A site that mixes oily and polar side chains poses a chemical problem: a binder has to cover nonpolar surface without burying charges or hydrogen-bonding groups that then lack a partner. The site considered here lies on a DUF1307 domain-containing protein from Breznakia and is mostly helical, with contributions from strands and loops. The binder is a nanobody.

Target sequence: MKKTIIGLLLCLILVGCSGSSNKTVCTFSKGSDSYEITITEDREKIGHVNYTITSVDEQYKDLKEDDVKSFETLMQQQVDGKKGIEIEVDAKDDALSITFKLDIQKLDTIPDVLLNSGKSLDELKVMTVKDFKKTLENEGATCK

Starting nanobody: EVQLVESGGGLVQAGGSLRLSCVASGITVEDSYLAWYRQPPGNERDWVATIYGDSTKYADSVKGRFTVSRDNAKNTLYLQMNSLEPEDTATYYCWDFFYDIWGQGTLVTVSS

Predicted structure:
Amino acid sequence: MKKTIIGLLLCLILVGCSGSSNKTVCTFSKGSDSYEITITEDREKIGHVNYTITSVDEQYKDLKEDDVKSFETLMQQQVDGKKGIEIEVDAKDDALSITFKLDIQKLDTIPDVLLNSGKSLDELKVMTVKDFKKTLENEGATCK
Amino acid sequence: EVQLVESGGGLVQAGGSLRLSCVASGITVEDSYLAWYRQPPGNERDWVATIYGDSTKYADSVKGRFTVSRDNAKNTLYLQMNSLEPEDTATYYCWDFFYDIWGQGTLVTVSS
Repeated sequence: MKKTIIGLLLCLILVGCSGSSNKTVCTFSKGSDSYEITITEDREKIGHVNYTITSVDEQYKDLKEDDVKSFETLMQQQVDGKKGIEIEVDAKDDALSITFKLDIQKLDTIPDVLLNSGKSLDELKVMTVKDFKKTLENEGATCK
Repeated sequence: EVQLVESGGGLVQAGGSLRLSCVASGITVEDSYLAWYRQPPGNERDWVATIYGDSTKYADSVKGRFTVSRDNAKNTLYLQMNSLEPEDTATYYCWDFFYDIWGQGTLVTVSS
């Protein structure tokens, strides 16, 4: 199981329905890593997922803006040519945050952060947010 | 499959030098974020050095003594360790950020 990019099962909402909030936020921690997964619903299916991994390590102390930008570029290169995936990197103090911004309905490949799901791409695109939330809670996440 | 294999560890006298190697497969070291860590006997794993793109970074305890580098043609990461001290005794691991994959480690013992 890959530690830096968590292989959480599955993968969550959106498209302007009634304008009510349909955002689910799940958090959990594993070692020195923390995870925040924001799921937006699209008609009960998963629309967008923002999957943020924050790691604390001495190597991330005092990163300059140019270093963060270079790392973000290197990360983005790993997904070049893949649809529905955008990566943002941020650093503060000794923490490095990597956000995978996933448009589930536009995906043409399964992102690394979702590889451990065992789900096909077609399955991810029809899965309900309820089932995704339940999967995360069963693995120790707190969702609201 | 991504795999990292360290070598080059051994017994060395204080003040000596040693070069560790980490051969990678399944990734290209030139395009990777790679680091060396070390685990002293009975202690937690400590960060040593990192290389990605044209950037290198070092823990304060090894600055000026250790140099991380790579040979892209051999797909290999190196750690040149100079002016070794007994406190440098540890199992040294290479690590790939993107896959969170560790090698098996190579033991360095620095005698006084």

Residues are numbered sequentially along each chain, not by an antibody scheme. Every structure and outcome here comes from comparing computer predictions, not from measurement. Each variant makes one swap in the incumbent, the best design so far, and is judged against it.

At the outset, the binder's Tyr33, Tyr37 and Thr50 hydrogen-bond to target Gln59. Its Tyr33, Tyr52, Phe97 and Phe98 gather around target Phe71.

D100G, in CDR3, ranks worse than the starting design. Binder Asp100 has no steady contact with the target, yet with glycine the nanobody cannot be placed with confidence. The contacts do not explain this, though glycine may loosen the loop that carries Phe97 and Phe98.

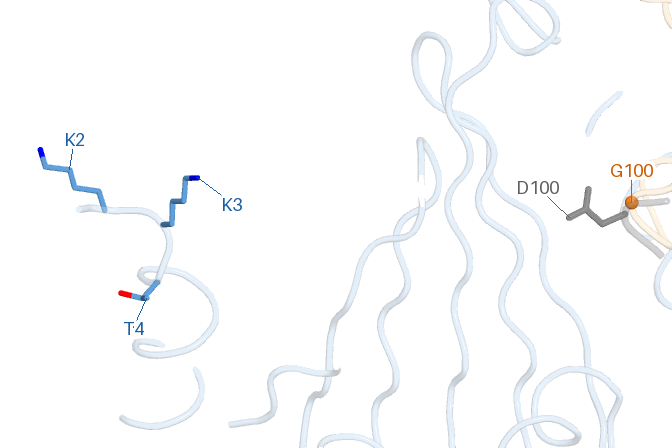
D100G near target Lys2, Lys3 and Thr4, with the old residue in gray, the new in orange and the target's in blue. The close-ups each come from a single predicted structure, whose polar contacts are dashed; only those that persist from model to model count as bonds in the text.

With T28D, in CDR1, the modelled interface improves, and this variant becomes the incumbent. Neither threonine nor aspartate touches the target consistently. Elsewhere, binder Tyr52 gains a hydrogen bond to the backbone of target Asp67 and rests against Ser70, while binder Phe97 loses contact with target Met75. The benefit appears to be indirect.

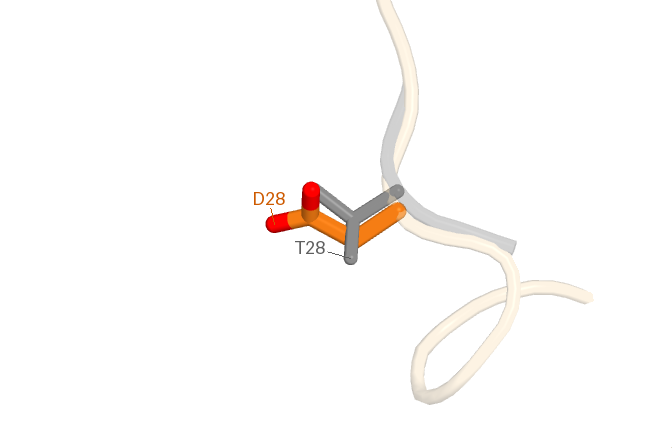
T28D, with no target residue near enough to be drawn.

I101R, in CDR3, leaves the ranking about where it was and is not kept. Neither side chain engages the target steadily, which may be why replacing a hydrocarbon with a charged group matters so little.

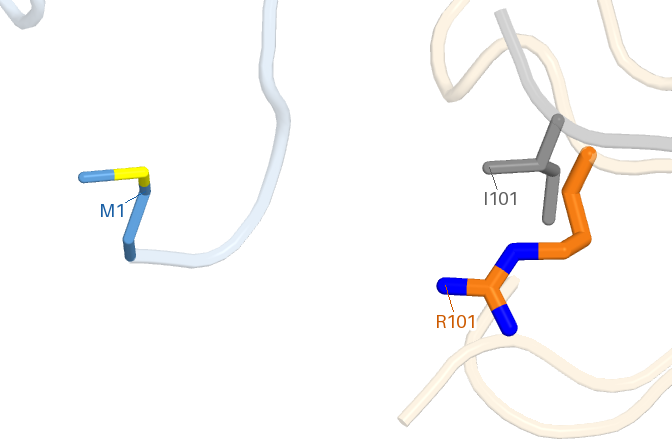
I101R, shown with target Met1.

K57E, in CDR2, gives a far poorer predicted binder. Binder Lys57 hydrogen-bonds to the backbone of target Lys61 and lies against Leu63, whereas the glutamate variant finds no reliable pose. Glutamate's side chain cannot donate a hydrogen bond as lysine's can, and its charge is probably unwelcome near target Glu58 and Asp67.

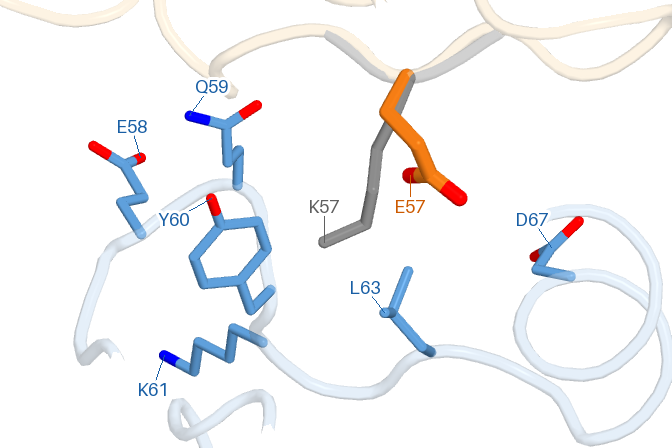
K57E laid onto the earlier design's pose, among target Glu58, Lys61, Leu63 and Asp67.

Y52G, also in CDR2, is predicted to impair binding. Binder Tyr52 covers target Ser70 and Phe71 and bonds to the Asp67 backbone, while glycine only grazes Ser70 and Leu74. Binder Tyr33 also loses its hydrogen bond and packing with target Gln59. The ring seems both to fill space and to steady its neighbour, and it stays.

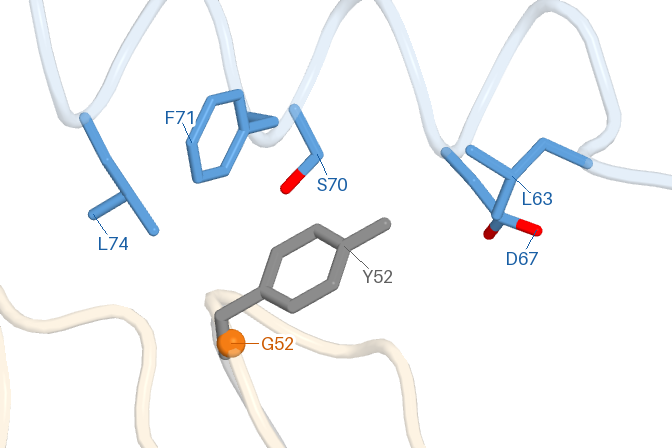
Y52G, facing target Asp67, Ser70, Phe71 and Leu74.

The CDR2 swap S55K ranks better and is carried forward. Binder Ser55 offers a hydrogen bond to target Asp67. Lysine forms salt bridges with both Asp66 and Asp67 and lies along them and Ser70, while binder Lys57 gains contact with target Gln59. A long, positively charged side chain plausibly suits these adjacent acids because it can reach both.

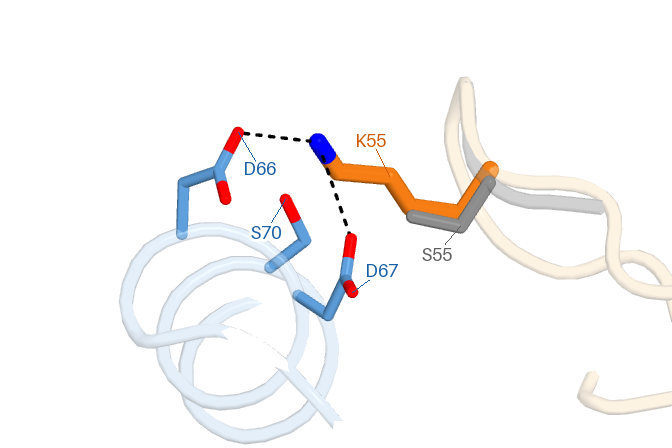
S55K beside target Asp66, Asp67 and Ser70.

Y33I, in CDR1, yields a better predicted binder and the new incumbent. Binder Tyr33 hydrogen-bonds to target Gln59 and leans on it and Phe71. Isoleucine gives up Gln59 and nestles against Phe71, Leu74 and Met75. Binder Tyr52 now packs against target Asp67 and bonds to its side chain instead of its backbone, and binder Tyr37 gains packing with target Asp57, although Lys55 loses its packing against the acidic pair. Matching the nonpolar helix face appears to be worth more than the surrendered hydrogen bond.

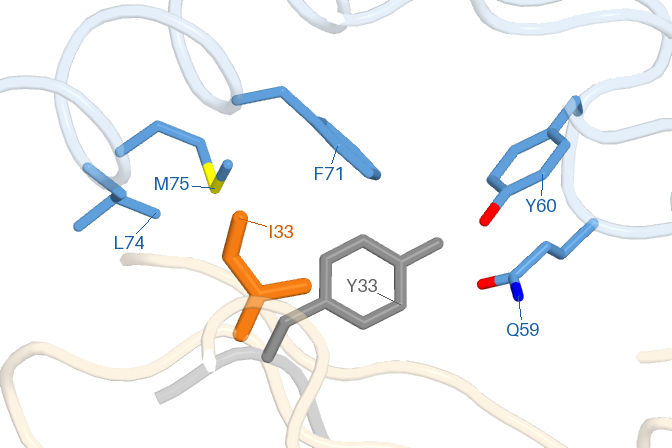
Y33I among target Gln59, Phe71, Leu74 and Met75.

With K55Q the modelled interface deteriorates, so lysine remains. In the incumbent, binder Lys55 pairs with target Asp66 and Asp67 and hydrogen-bonds to Ser70 and the Asp66 backbone. Glutamine holds no lasting contact, and binder Ile33 slips off target Met75. Since neutral serine and glutamine both trail lysine, charge is the likely advantage.

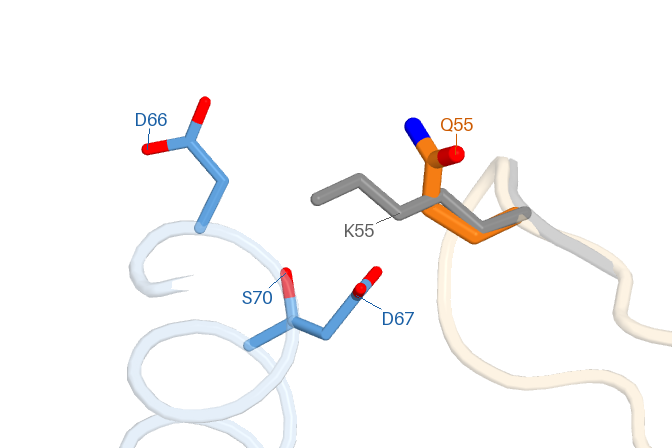
K55Q, with target Asp66, Asp67 and Ser70.

F97Y, in CDR3, ranks worse and is dropped. Binder Phe97 sits in a hydrophobic pocket formed by target Tyr60, Phe71, Met75, Leu96 and Ile98. Tyrosine keeps these contacts except for Phe71, and binder Tyr37 no longer packs against target Asp57. The added hydroxyl may be too bulky or too polar for this space.

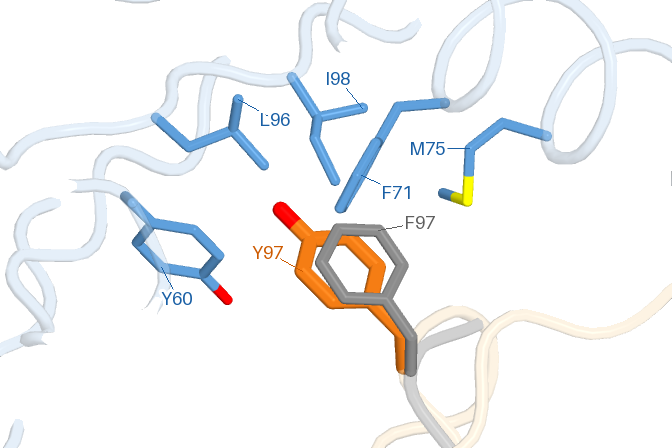
F97Y among target Tyr60, Phe71, Met75, Leu96 and Ile98.

A59S, in CDR2, leaves predicted binding essentially unchanged, and alanine stays. Both residues merely brush target Glu58, so the new hydroxyl apparently finds no useful partner.

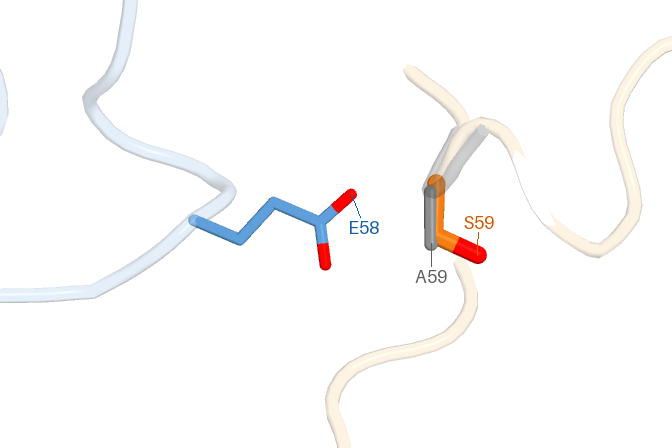
A59S next to target Glu58.

F97M is predicted to improve binding and joins the incumbent. Binder Met97 touches the same target residues as phenylalanine: Tyr60, Phe71, Met75, Leu96 and Ile98. The contacts alone therefore do not explain the gain. A flexible, nonpolar chain may fit the pocket more comfortably than a rigid ring, which would also agree with the poorer showing of the larger tyrosine.

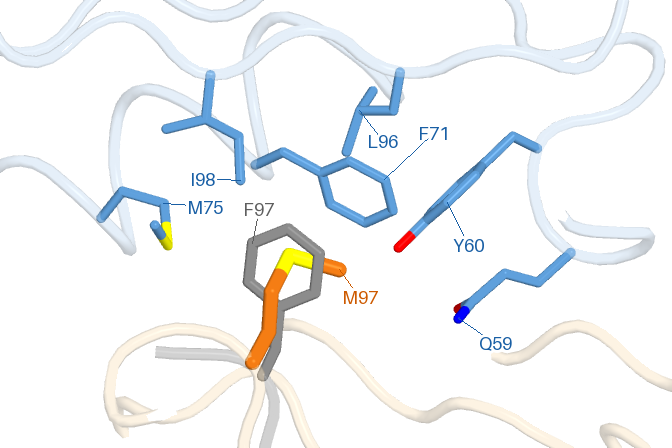
F97M, surrounded by target Tyr60, Phe71, Met75, Leu96 and Ile98.

The K55R variant ranks about level with the incumbent, which keeps its lysine. Arginine preserves the salt bridges to target Asp66 and Asp67, and rests against Asp66 where lysine bonds to its backbone. This supports the inference that positive charge matters more here than the group that carries it.

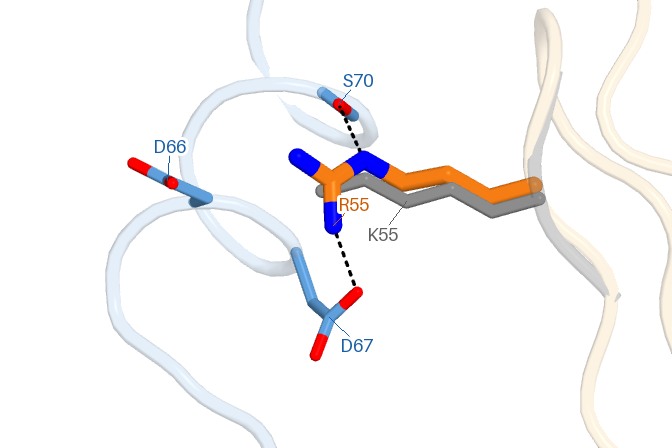
K55R alongside target Asp66, Asp67 and Ser70.

I33Y, which restores the original CDR1 residue, ranks far worse. Tyrosine recovers the hydrogen bond to target Gln59 and still meets Phe71, but abandons Leu74 and Met75. Binder Tyr37 and Tyr52 lose their packing against target Asp57 and Asp67, respectively, and binder Lys55 trades its bond to the Asp66 backbone for packing against Asp67. The preference for isoleucine thus holds with Met97 in place.

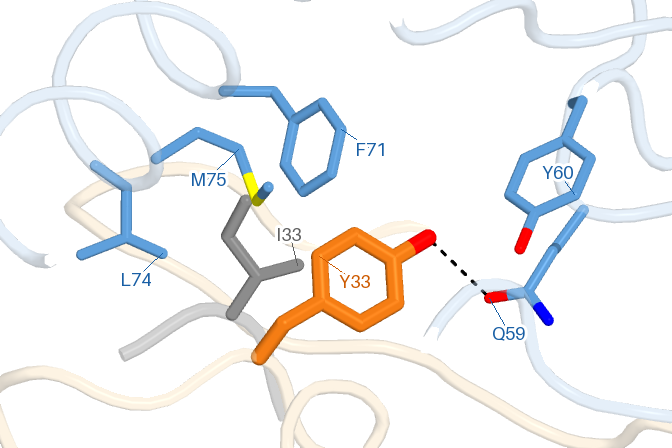
I33Y, facing target Gln59, Phe71, Leu74 and Met75.

I33K, at the same position, is predicted to impair binding severely. Like tyrosine, lysine bonds to target Gln59 and touches Phe71 while missing Leu74 and Met75. Binder Met97 also loses target Tyr60 and Leu96, and binder Lys55 loses its bond to the Asp66 backbone. Both polar-tipped side chains seem to be drawn away from the nonpolar patch, and isoleucine is retained.

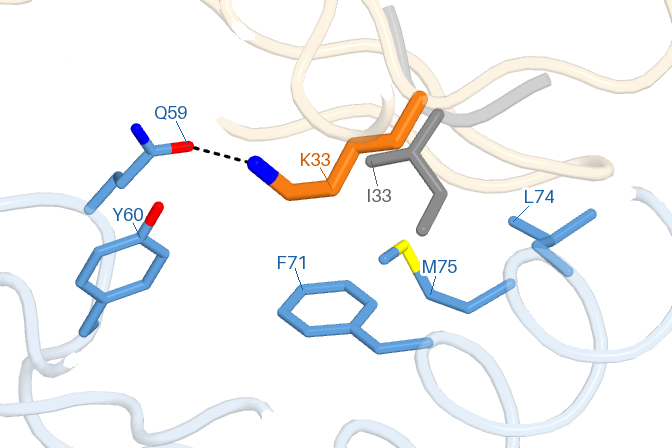
I33K, shown with target Gln59, Phe71, Leu74 and Met75.

F98E, in CDR3, makes a poorer predicted binder and is set aside. Binder Phe98 lies across target Met75, Gln78, Val79 and Ile87. Glutamate keeps only Met75 and Gln78, and neighbouring Met97 loses its own contact with Met75. A carboxylate is probably a poor substitute for a ring on this largely hydrophobic surface.

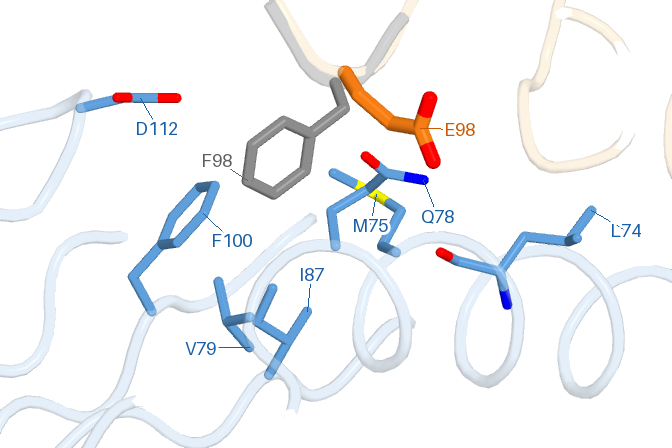
F98E near target Met75, Gln78, Val79 and Ile87.

With A59M, in CDR2, the modelled interface is about as good as before, and the incumbent stands. Alanine only skims target Glu58, and methionine makes no steady contact. Binder Asp60 is no longer close to the like charge of Glu58, but this brings no evident gain.

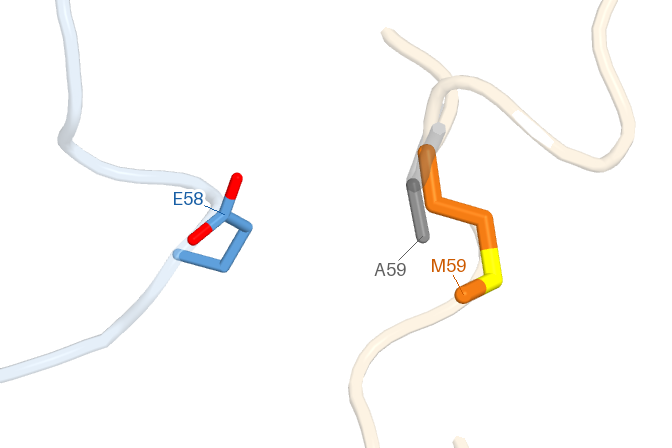
A59M beside target Glu58.

The best design overall is T28D+Y33I+S55K+F97M, which ranks far better than the starting nanobody and has a confidently predicted interface.

Final sequence: EVQLVESGGGLVQAGGSLRLSCVASGIDVEDSILAWYRQPPGNERDWVATIYGDKTKYADSVKGRFTVSRDNAKNTLYLQMNSLEPEDTATYYCWDMFYDIWGQGTLVTVSS

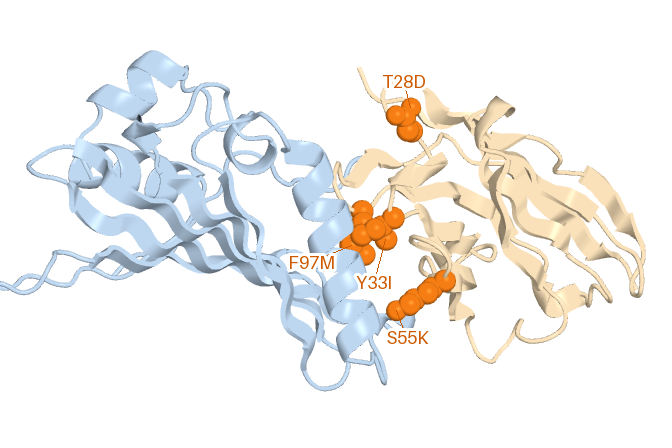
The whole final complex, with the target in pale blue, the binder in pale orange and the side chains that differ from the start as orange spheres.

Against this target, the predictions favor a nonpolar core bordered by polar and charged contacts. In the core, binder position 33 does best with isoleucine against target Phe71, Leu74 and Met75. Position 97 prefers methionine to either aromatic residue tried in the pocket reaching target Leu96 and Ile98, and position 98 favors phenylalanine over an acid against target Val79 and Ile87.

Around that core, the models favor tyrosine at binder position 52, lysine or arginine at 55 facing target Asp66 and Asp67, and lysine at 57 against the target backbone. The binder's Tyr37, Trp47 and Thr50 contact target Gln59 in both the starting and final designs, though no swap tests them. Aspartate is preferred to threonine at 28 without any steady contact, while the swaps at 59 and 101 make little difference. The changes to avoid, by these predictions, are polar or charged ends at 33, 97 and 98, a neutral residue at 55, an acid at 57, and glycine at 52 or 100.